# Fitting a minibinder to a viral Rpb5-like protein

The surface this binder covers is a patchwork of helices, strands and loops, where hydrophobic side chains lie among histidines, tyrosines and charged groups. It belongs to an RNA polymerase subunit H/Rpb5 C-terminal domain-containing protein from a viral metagenome. All structures and outcomes here come from computation, not from experiment.

Target sequence: MEKAYETCVEMIKQRGYVIIDQDDERILATRKNRSTGIEEQICVFLTNASKFNVESIQEYISMMKKMDVWHCIIVYRDNATPVAKKIVEELKDMVIELFTEEELQYNITKHYLVPKHEIAYKRSTVGCVNFKKKYSDNIPIILKNDPISRFYGYERGDIIKVTRKNGYVMYRIVK

Starting binder: SPYEKFKKYADKLMKRGDKPTEKEKKKLRKLLNEVLEDVFDEMDDDDYYDYGYYDDYDKLLLLIKKYGYRVIIMLQLLP

Backbone model:
């Protein structure tokens, strides 16, 4: 879990957060939404639990409500049940992201085969609307569930700028 | 299987804990090419229609999808 913890610190910093509190099992971080000026908080929970199930979700939701945090990342040791994954994906009032310890053993954005990815236009912004008008036909796709999309927490509709090592730039839309 | 041969050799090198020699990297790359050939042989023709999209990053994504995230660590032996 130590390597996964280190990767989590890098991941939330690369998402633009500043850590405000942390211990061995929990990281609390904040960032300012540049469009609204509102502070957004995220909490990372790291657990040695071998299985993530429906009961786990209810416990984490309760903790999030007590902390007044509405976005979390949960790192667990083994795979979540299919039912648990579906419940997390269908939550409307909060965001829960699930990662296994194995997925976070290495910061994938630093891998030599992985080109630079960054949000070019956030979904529902004027820039995103204008980009879609200009390139209205087949914008290449990156899936929301791709490892890079999950690392950065991309949302459907985001426009991603991908810069390869030779300087070639392409854009993808998150689906 | 080609993947099991690749994994066994990569695991051996990682257990040793030091940097692979260039000869060892060459063998590892040869085994990796056999894994990739096996993956591409299993793909349908429709999956092959965009050859220009199968650069090194796309190959990494295919390997992760088929064999899991451990492949990322094994590939770090190669640079």
């Amino acid at each position: 879990m130590e390597k996964a913890y280190e990767t989590c610190v890098e991941m939330i910093k690369q998402r633009g957060y500043v850590i405000i509190d942390q211990d061995d099992e929990r990281i609390l971080a904040t960032r300012k939404n540049r469009s609204t000026g509102i502070e957004e908080q995220i909490c990372v929970f790291l657990t040695n639990a071998s299985k993530f199930n429906v009961e786990s979700i209810q416990e984490y939701i309760s903790m999030m409500k007590k902390m007044d945090v509405w976005h979390c990342i949960i790192v667990y040791r083994d795979n979540a049940t299919p039912v648990a994954k579906k419940i997390v994906e269908e939550l409307k009032d909060m965001v829960i992201e699930l990662f296994t310890e194995e997925e976070l053993q290495y910061n994938i954005t630093k891998h030599y085969l992985v080109p630079k990815h960054e949000i070019a236009y956030k979904r529902s912004t004027v820039g995103c609307v204008n980009f879609k008008k200009k390139y209205s036909d087949n914008i290449p796709i990156i899936l929301k569930n791709d490892p890079i999309s999950r690392f950065y927490g991309y949302e459907r509709g985001d426009i991603i700028k991908v810069t390869r090592k030779n300087g070639y730039v392409m854009y993808r839309i998150v689906k | 299987s080609p993947y099991e041969k690749f994994k066994k050799y990569a695991d051996k090198l990682m257990k040793r804990g030091d940097k692979p020699t260039e000869k060892e990297k060459k063998k590892l790359r040869k085994l990796l090419n056999e894994v990739l050939e096996d993956v591409f042989d299993e793909m349908d023709d429709d999956d092959y229609y965009d050859y220009g999209y199968y650069d090194d990053y796309d190959k990494l994504l295919l390997l992760i999808k088929k064999y899991g995230y451990r492949v990322i660590i094994m590939l770090q032996l190669l640079p």

The binder has 79 residues, so any number above 100 belongs to the target. At the start, binder helix 4 lies against target H111, L113 to P115, H117, P147 and I148, while helix 5 reaches from E102 to Y112. In a loop before helix 4, D55 forms a salt bridge with target R164.

Each trial changes the best design so far, called the parent. Changes carry forward only when the variant beats it.

## Helices 4 and 5 against target P147 and Y106

Trial 1. If the binder is changed by L61T, it is predicted to bind less strongly. In helix 4, L61 rests on target P147, whereas the shorter, more polar threonine only grazes D146 and P147. Binder L75 and Q76 also lose their packing against H111. Reduced hydrophobic contact is a plausible cause, and the starting design remains the parent.

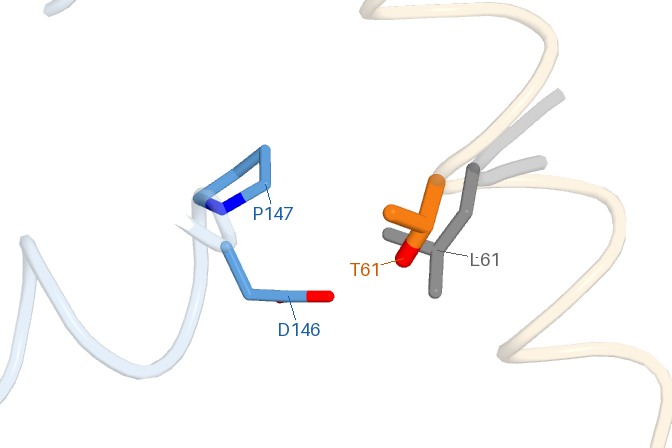
L61T beside target D146 and P147, with the old side chain in gray, the new one in orange and target residues in blue. In every panel, a dashed line is a polar contact in that particular model; the description keeps to bonds found in a majority of the models.

Trial 2. Against the target, the D56I/I72E variant is predicted to perform far worse than the parent. D56 in helix 4 normally touches target L113, and I72 in helix 5 nestles against Y106, I108 and H111. The variant cannot be placed reliably, so its contacts are unknown. Burying a charge among those side chains could be costly, though D56I may contribute too.

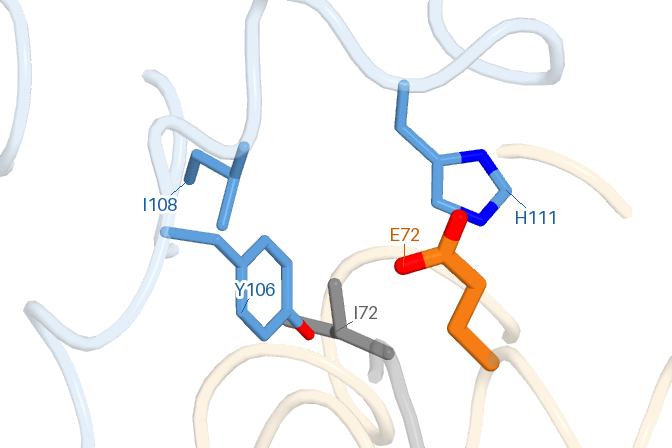
I72E with target Y106, I108 and H111.

Trial 3. With D50A/L61T/I72A, the binder is expected to bind far more avidly. D50 in helix 3 has no lasting contact, but alanine settles onto target I141 and L143. Its neighbors join in: Y49 meets I141, and Y51 lies against L143 and hydrogen-bonds to D146. A72 retains contact with Y106 and the backbone hydrogen bond to H111, while T61 again only grazes the target.

Removing a charge may let helix 3 approach a hydrophobic strand, although the effects of D50A and I72A cannot be separated. All three changes enter the new parent, including L61T, which loses on its own.

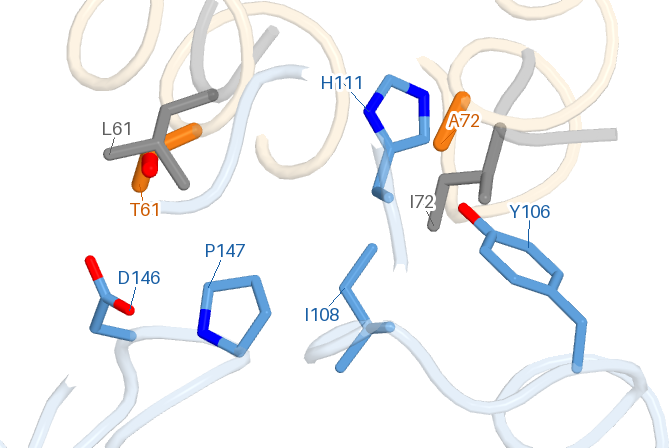
I72A and L61T with target Y106, I108, H111, D146 and P147.

Trial 4. Next to the parent, the D58Q/Y69M variant is predicted to bind worse. In helix 4, D58 forms a salt bridge with target R172, which neutral glutamine hardly reaches. In helix 5, Y69 rests on E103 and P147; methionine leaves P147 and lies along E102, E103, Y106 and I108. That new packing may not repay the lost charge pair and aromatic ring.

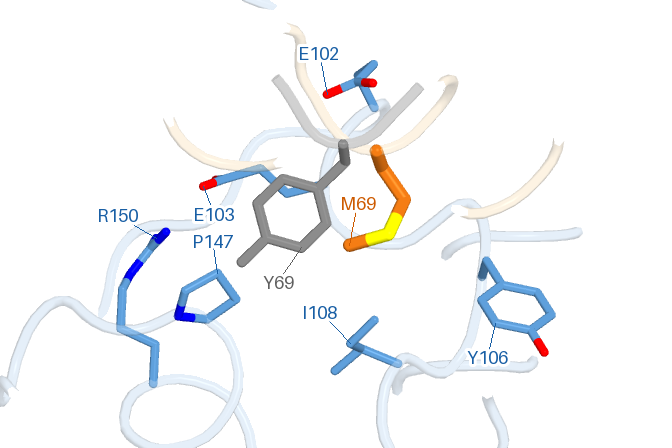
Y69M with target E102, E103, Y106, I108, P147 and R150.

Trial 5. For the Y53W/A72W variant, computed affinity declines sharply. Y53, in a binder loop, only brushes target P140, while A72 sits against Y106 with its backbone bonded to H111. No dependable arrangement emerges for the variant. Tryptophan may be too bulky where the backbone comes so close, but neither change is tested alone.

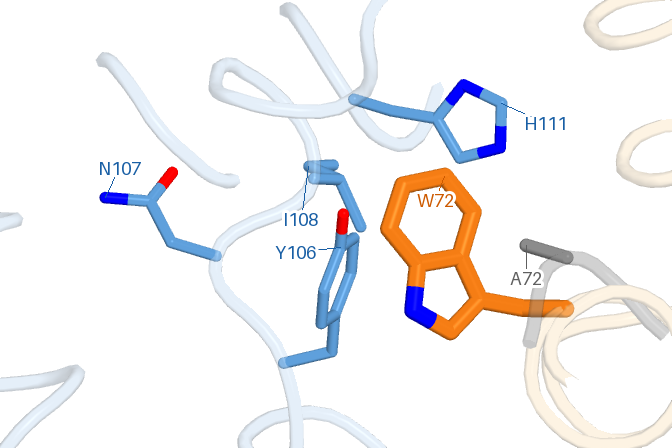
A72W with target Y106, N107, I108 and H111.

## Around target D146, P147 and the arginines

Trial 6. Following Y51F/D56M/D58R, predicted binding is greatly reduced. In the parent, Y51 hydrogen-bonds to target D146, D56 touches L113 and D58 pairs with R172. The variant has no trustworthy bound structure, leaving only chemistry as a guide: phenylalanine lacks tyrosine's hydroxyl, and arginine at 58 would face another positive charge.

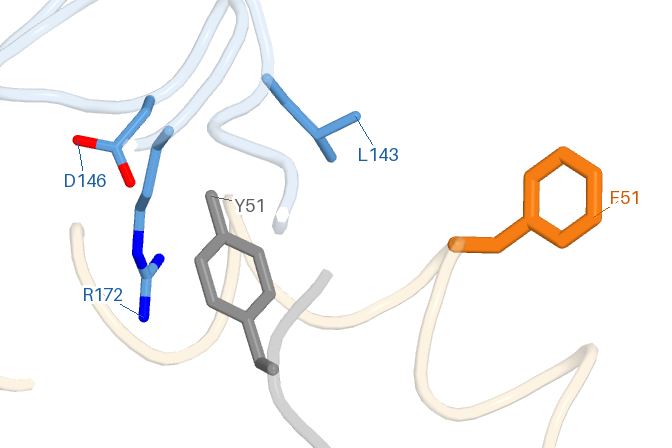
Y51F with target L143, D146 and R172, the variant laid onto the parent's pose.

Trial 7. If the parent takes on I64M/Y69F, it is expected to bind less strongly. Methionine at 64, in helix 4, keeps isoleucine's contact with target P147 and adds I108. Phenylalanine at 69 stays on E103 but trades P147 for E102, Y106 and I108. Meanwhile, binder Y57 loses its hydrogen bond to D146 and A72 comes off Y106, losses that may outweigh the added packing.

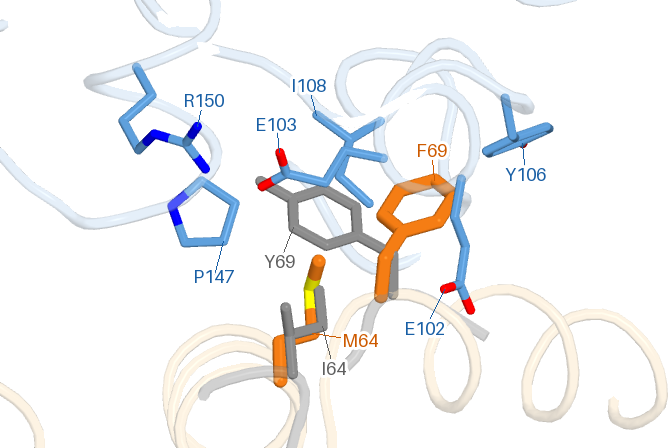
Y69F and I64M with target E102, E103, Y106, I108, P147 and R150.

Trial 8. Against the target, the I64L/Y69S variant performs far worse than the parent in the prediction. Leucine at 64 reaches target I108 as well as P147. Serine at 69 hydrogen-bonds to the backbone of E102 and E103 but gives up tyrosine's contact with P147, and the bond from Y57 to D146 disappears again. A small polar group seems a poor substitute for the ring, though I64L may share the blame.

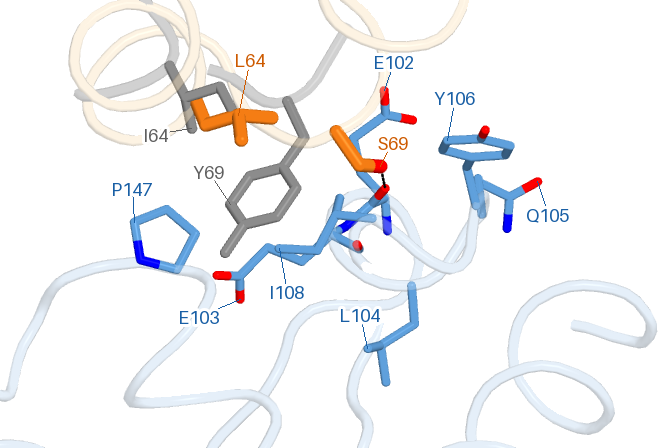
Y69S and I64L with target residues including E102, E103, Y106, I108 and P147.

Trial 9. With Y49F/D55N/I64F, the modelled binder holds the target far less avidly. Position 49 leaves target I141 and merely skims N138, and asparagine at 55 cannot sustain the salt bridge to R164. F64 spreads beyond P147 onto D146 and I148. The whole binder shifts, and Y51 loses both L143 and D146, so the damage probably extends beyond the changed residues.

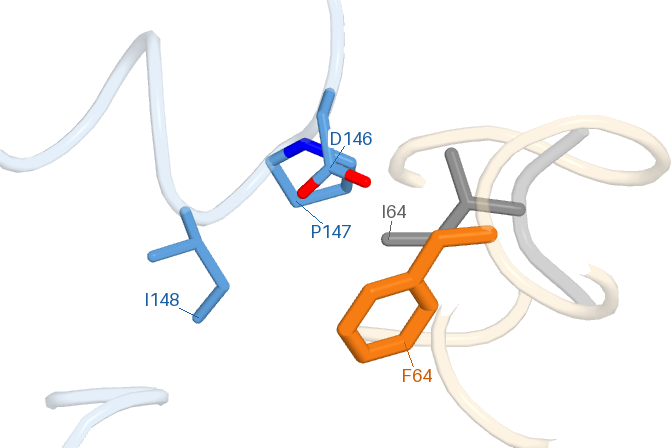
I64F with target D146, P147 and I148, the old binder laid onto the new pose.

## Helix 3 on the target's I141–L143 strand

Trial 10. Next to the parent, the Y51Q variant is computed to bind worse. Tyrosine covers target L143 and hydrogen-bonds to D146, whereas glutamine finds no stable partner. Binder Y49 and A50 also lose I141, although Y48 picks it up. This single change suggests that Y51 helps seat helix 3, and that being able to hydrogen-bond is not enough.

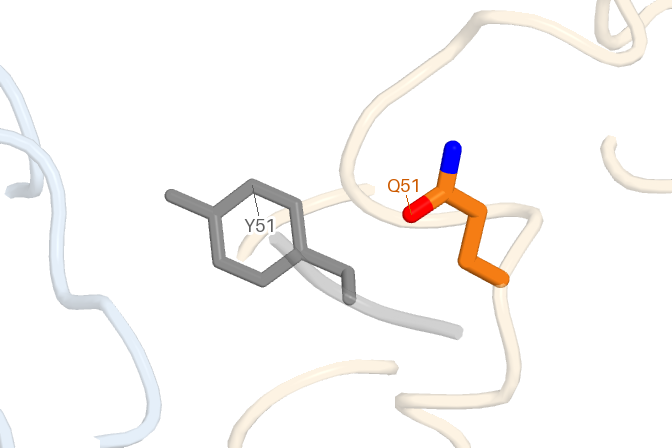
Y51Q, with the old binder laid onto the new pose and no target residue near enough to draw.

Trial 11. For the A50I/D55E/L75F variant, predicted affinity declines steeply. Isoleucine at 50 keeps target L143 but loses I141. Glutamate at 55 preserves the charge yet loses the R164 salt bridge. In helix 5, position 75 exchanges its backbone hydrogen bond to Y112 for one to Y106 and leans on H111. The binder shifts, making new contacts through L32 and Y54 while Y49 and Y51 lose their packing on the strand. The larger side chains may not fit the parent's arrangement.

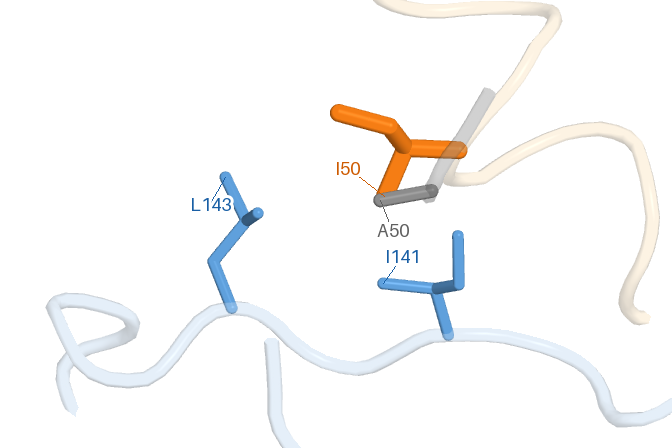
A50I with target I141 and L143.

## Helix 4 along target H111 to H117

Trial 12. Following Y57F/I64L, modelled binding is much reduced. The parent's Y57 lies against target V114, P115, H117 and I148 and hydrogen-bonds to D146, while I64 touches P147. The variant's placement is too uncertain to give contacts. The missing hydroxyl may matter, but I64L also appears in the large loss of trial 8.

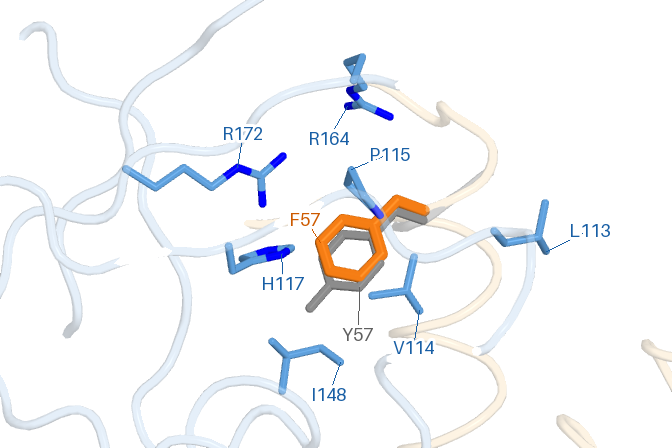
Y57F with target residues including V114, P115, H117, I148 and R164.

Trial 13. If the binder is changed by Y49V/L60G, it is predicted to bind far less strongly. Y49 normally covers target I141, and L60 covers H111 and L113. No convincing complex emerges for the variant. Both changes remove packing surface, and glycine may also destabilize helix 4.

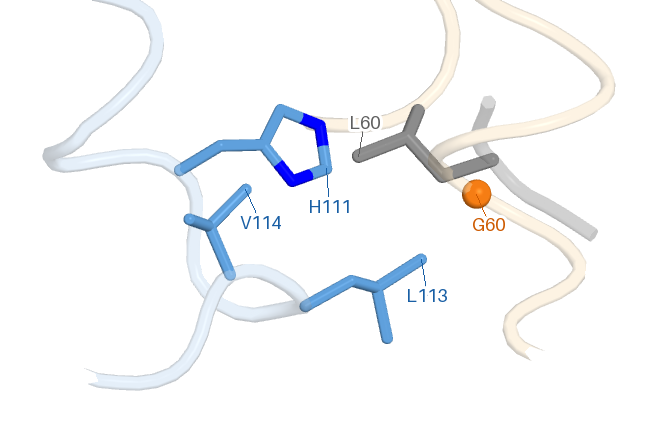
L60G with target H111, L113 and V114, the variant laid onto the parent's pose.

Trial 14. Against the target, the D47E/L60F variant is predicted to perform better than the parent. Phenylalanine keeps leucine's contacts with target H111 and L113 and extends to V114. Position 47 in helix 3 goes from no lasting contact to a light touch on L143. Elsewhere, binder D46 meets L143, Y51 packs against D146 and K65 hydrogen-bonds to N145.

Fuller coverage of the hydrophobic loop is an appealing explanation, though D47E may help too. Both changes pass into the new parent.

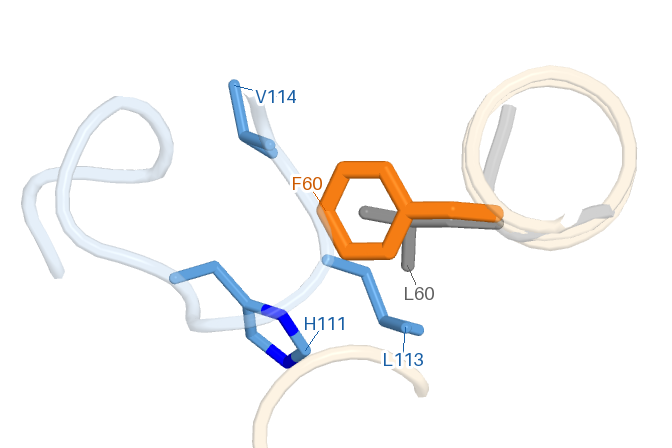
L60F with target H111, L113 and V114.

## From target L143 to P147

Trial 15. With Y51E/D55F, the binder is expected to bind far less avidly. The parent's Y51 packs against target L143 and D146, hydrogen-bonding to the L143 backbone and to D146. Glutamate keeps none of this and may be repelled by D146. F55 finds L113 but forfeits the R164 salt bridge. Binder D46 and A50 also lose their hold on the strand, suggesting that helix 3 loosens.

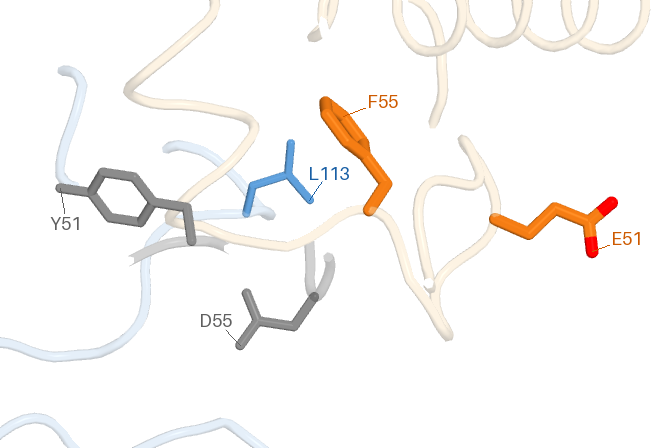
Y51E and D55F with target L113, the old binder laid onto the new pose.

Trial 16. Next to the parent, the D46E variant is predicted to bind about equally well. Either side chain at this helix 3 position rests against target L143. The charge is the same and the extra length seems to make little difference, so the parent keeps D46.

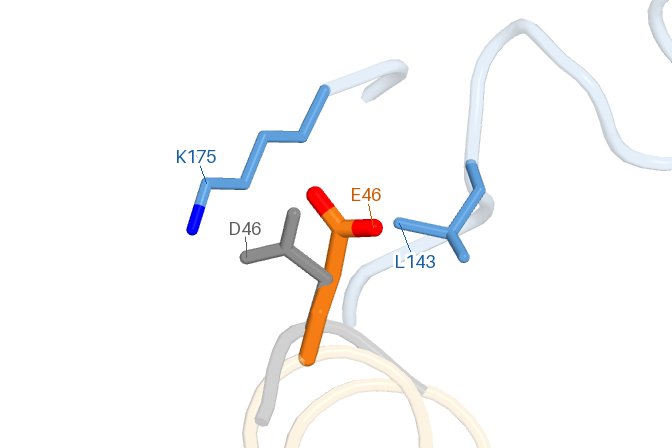
D46E with target L143 and K175.

Trial 17. For the T61I/I64F/Y69D variant, computed affinity falls a long way. In this parent, T61 hydrogen-bonds to target D146, and isoleucine trades that for packing on P147. F64 adds I108 to the existing P147 contact. Y69 lies on E103, I108 and P147 and hydrogen-bonds to R150, whereas aspartate puts a negative charge near E102. Repulsion and lost hydrogen bonds, including ones from Y51, Y57 and K65, probably all contribute.

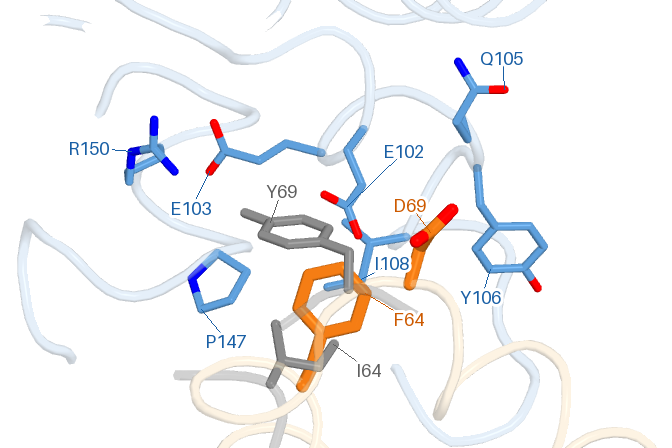
Y69D and I64F with target residues including E102, E103, I108, P147 and R150.

Trial 18. Following K65L, predicted binding is enhanced. Lysine in helix 4 hydrogen-bonds to target N145 and touches P147, while leucine simply packs against N145. Y57 switches its hydrogen bond from D146 to H117, Y51 stops packing against D146, and D56 leaves L113. These contacts do not clearly explain the gain, though leucine may cost less than a charged lysine to withdraw from water. The change is kept.

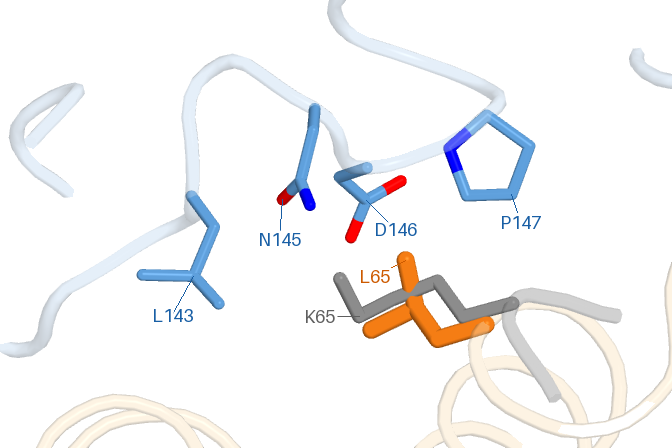
K65L with target L143, N145, D146 and P147.

## The whole interface

The best design overall carries D47E/D50A/L60F/L61T/K65L/I72A. Its interface is modelled with confidence, and it is predicted to bind far better than the starting design.

Final binder: SPYEKFKKYADKLMKRGDKPTEKEKKKLRKLLNEVLEDVFDEMDDDEYYAYGYYDDYDKFTLLILKYGYRVAIMLQLLP

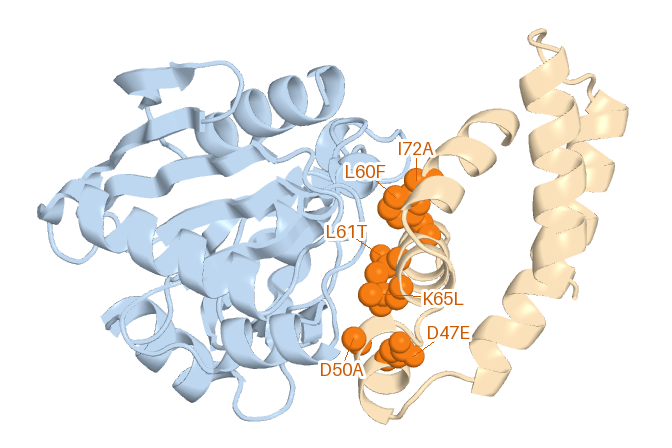
The final complex, with the target in pale blue, the binder in pale orange and side chains that differ from the start as orange spheres.

In helix 3, the predictions favor a close fit to the target's I141–L143 strand, with a small, uncharged alanine at 50 between tyrosines at 49 and 51. Y51 has the most direct support, offering a ring to L143 and a hydrogen bond to D146. Position 46, which pairs with target K175 in the final design, accepts either acidic side chain.

In and beside helix 4, they favor aromatic residues at 57 and 60 against the target's H111–H117 stretch, and aspartates at 55 and 58 facing R164 and R172. Leucine is preferred to lysine at 65. Isoleucine remains the safest choice at 64, over P147, since every variant with methionine, leucine or phenylalanine there fares worse.

In helix 5, they favor tyrosine at 69, spanning target E103, I108 and P147 and bonding to R150. They also favor alanine at 72, with the backbone at 72 and 75 bonded to H111 and Y112.

The predictions argue against acidic residues at 51, 69 or 72, tryptophan at 72, glycine at 60 and loss of the salt bridges to the arginines. These warnings come from changes made in combination, so they are less certain for any one position. Across the trials, extra packing at one site tends not to pay when it unseats contacts elsewhere.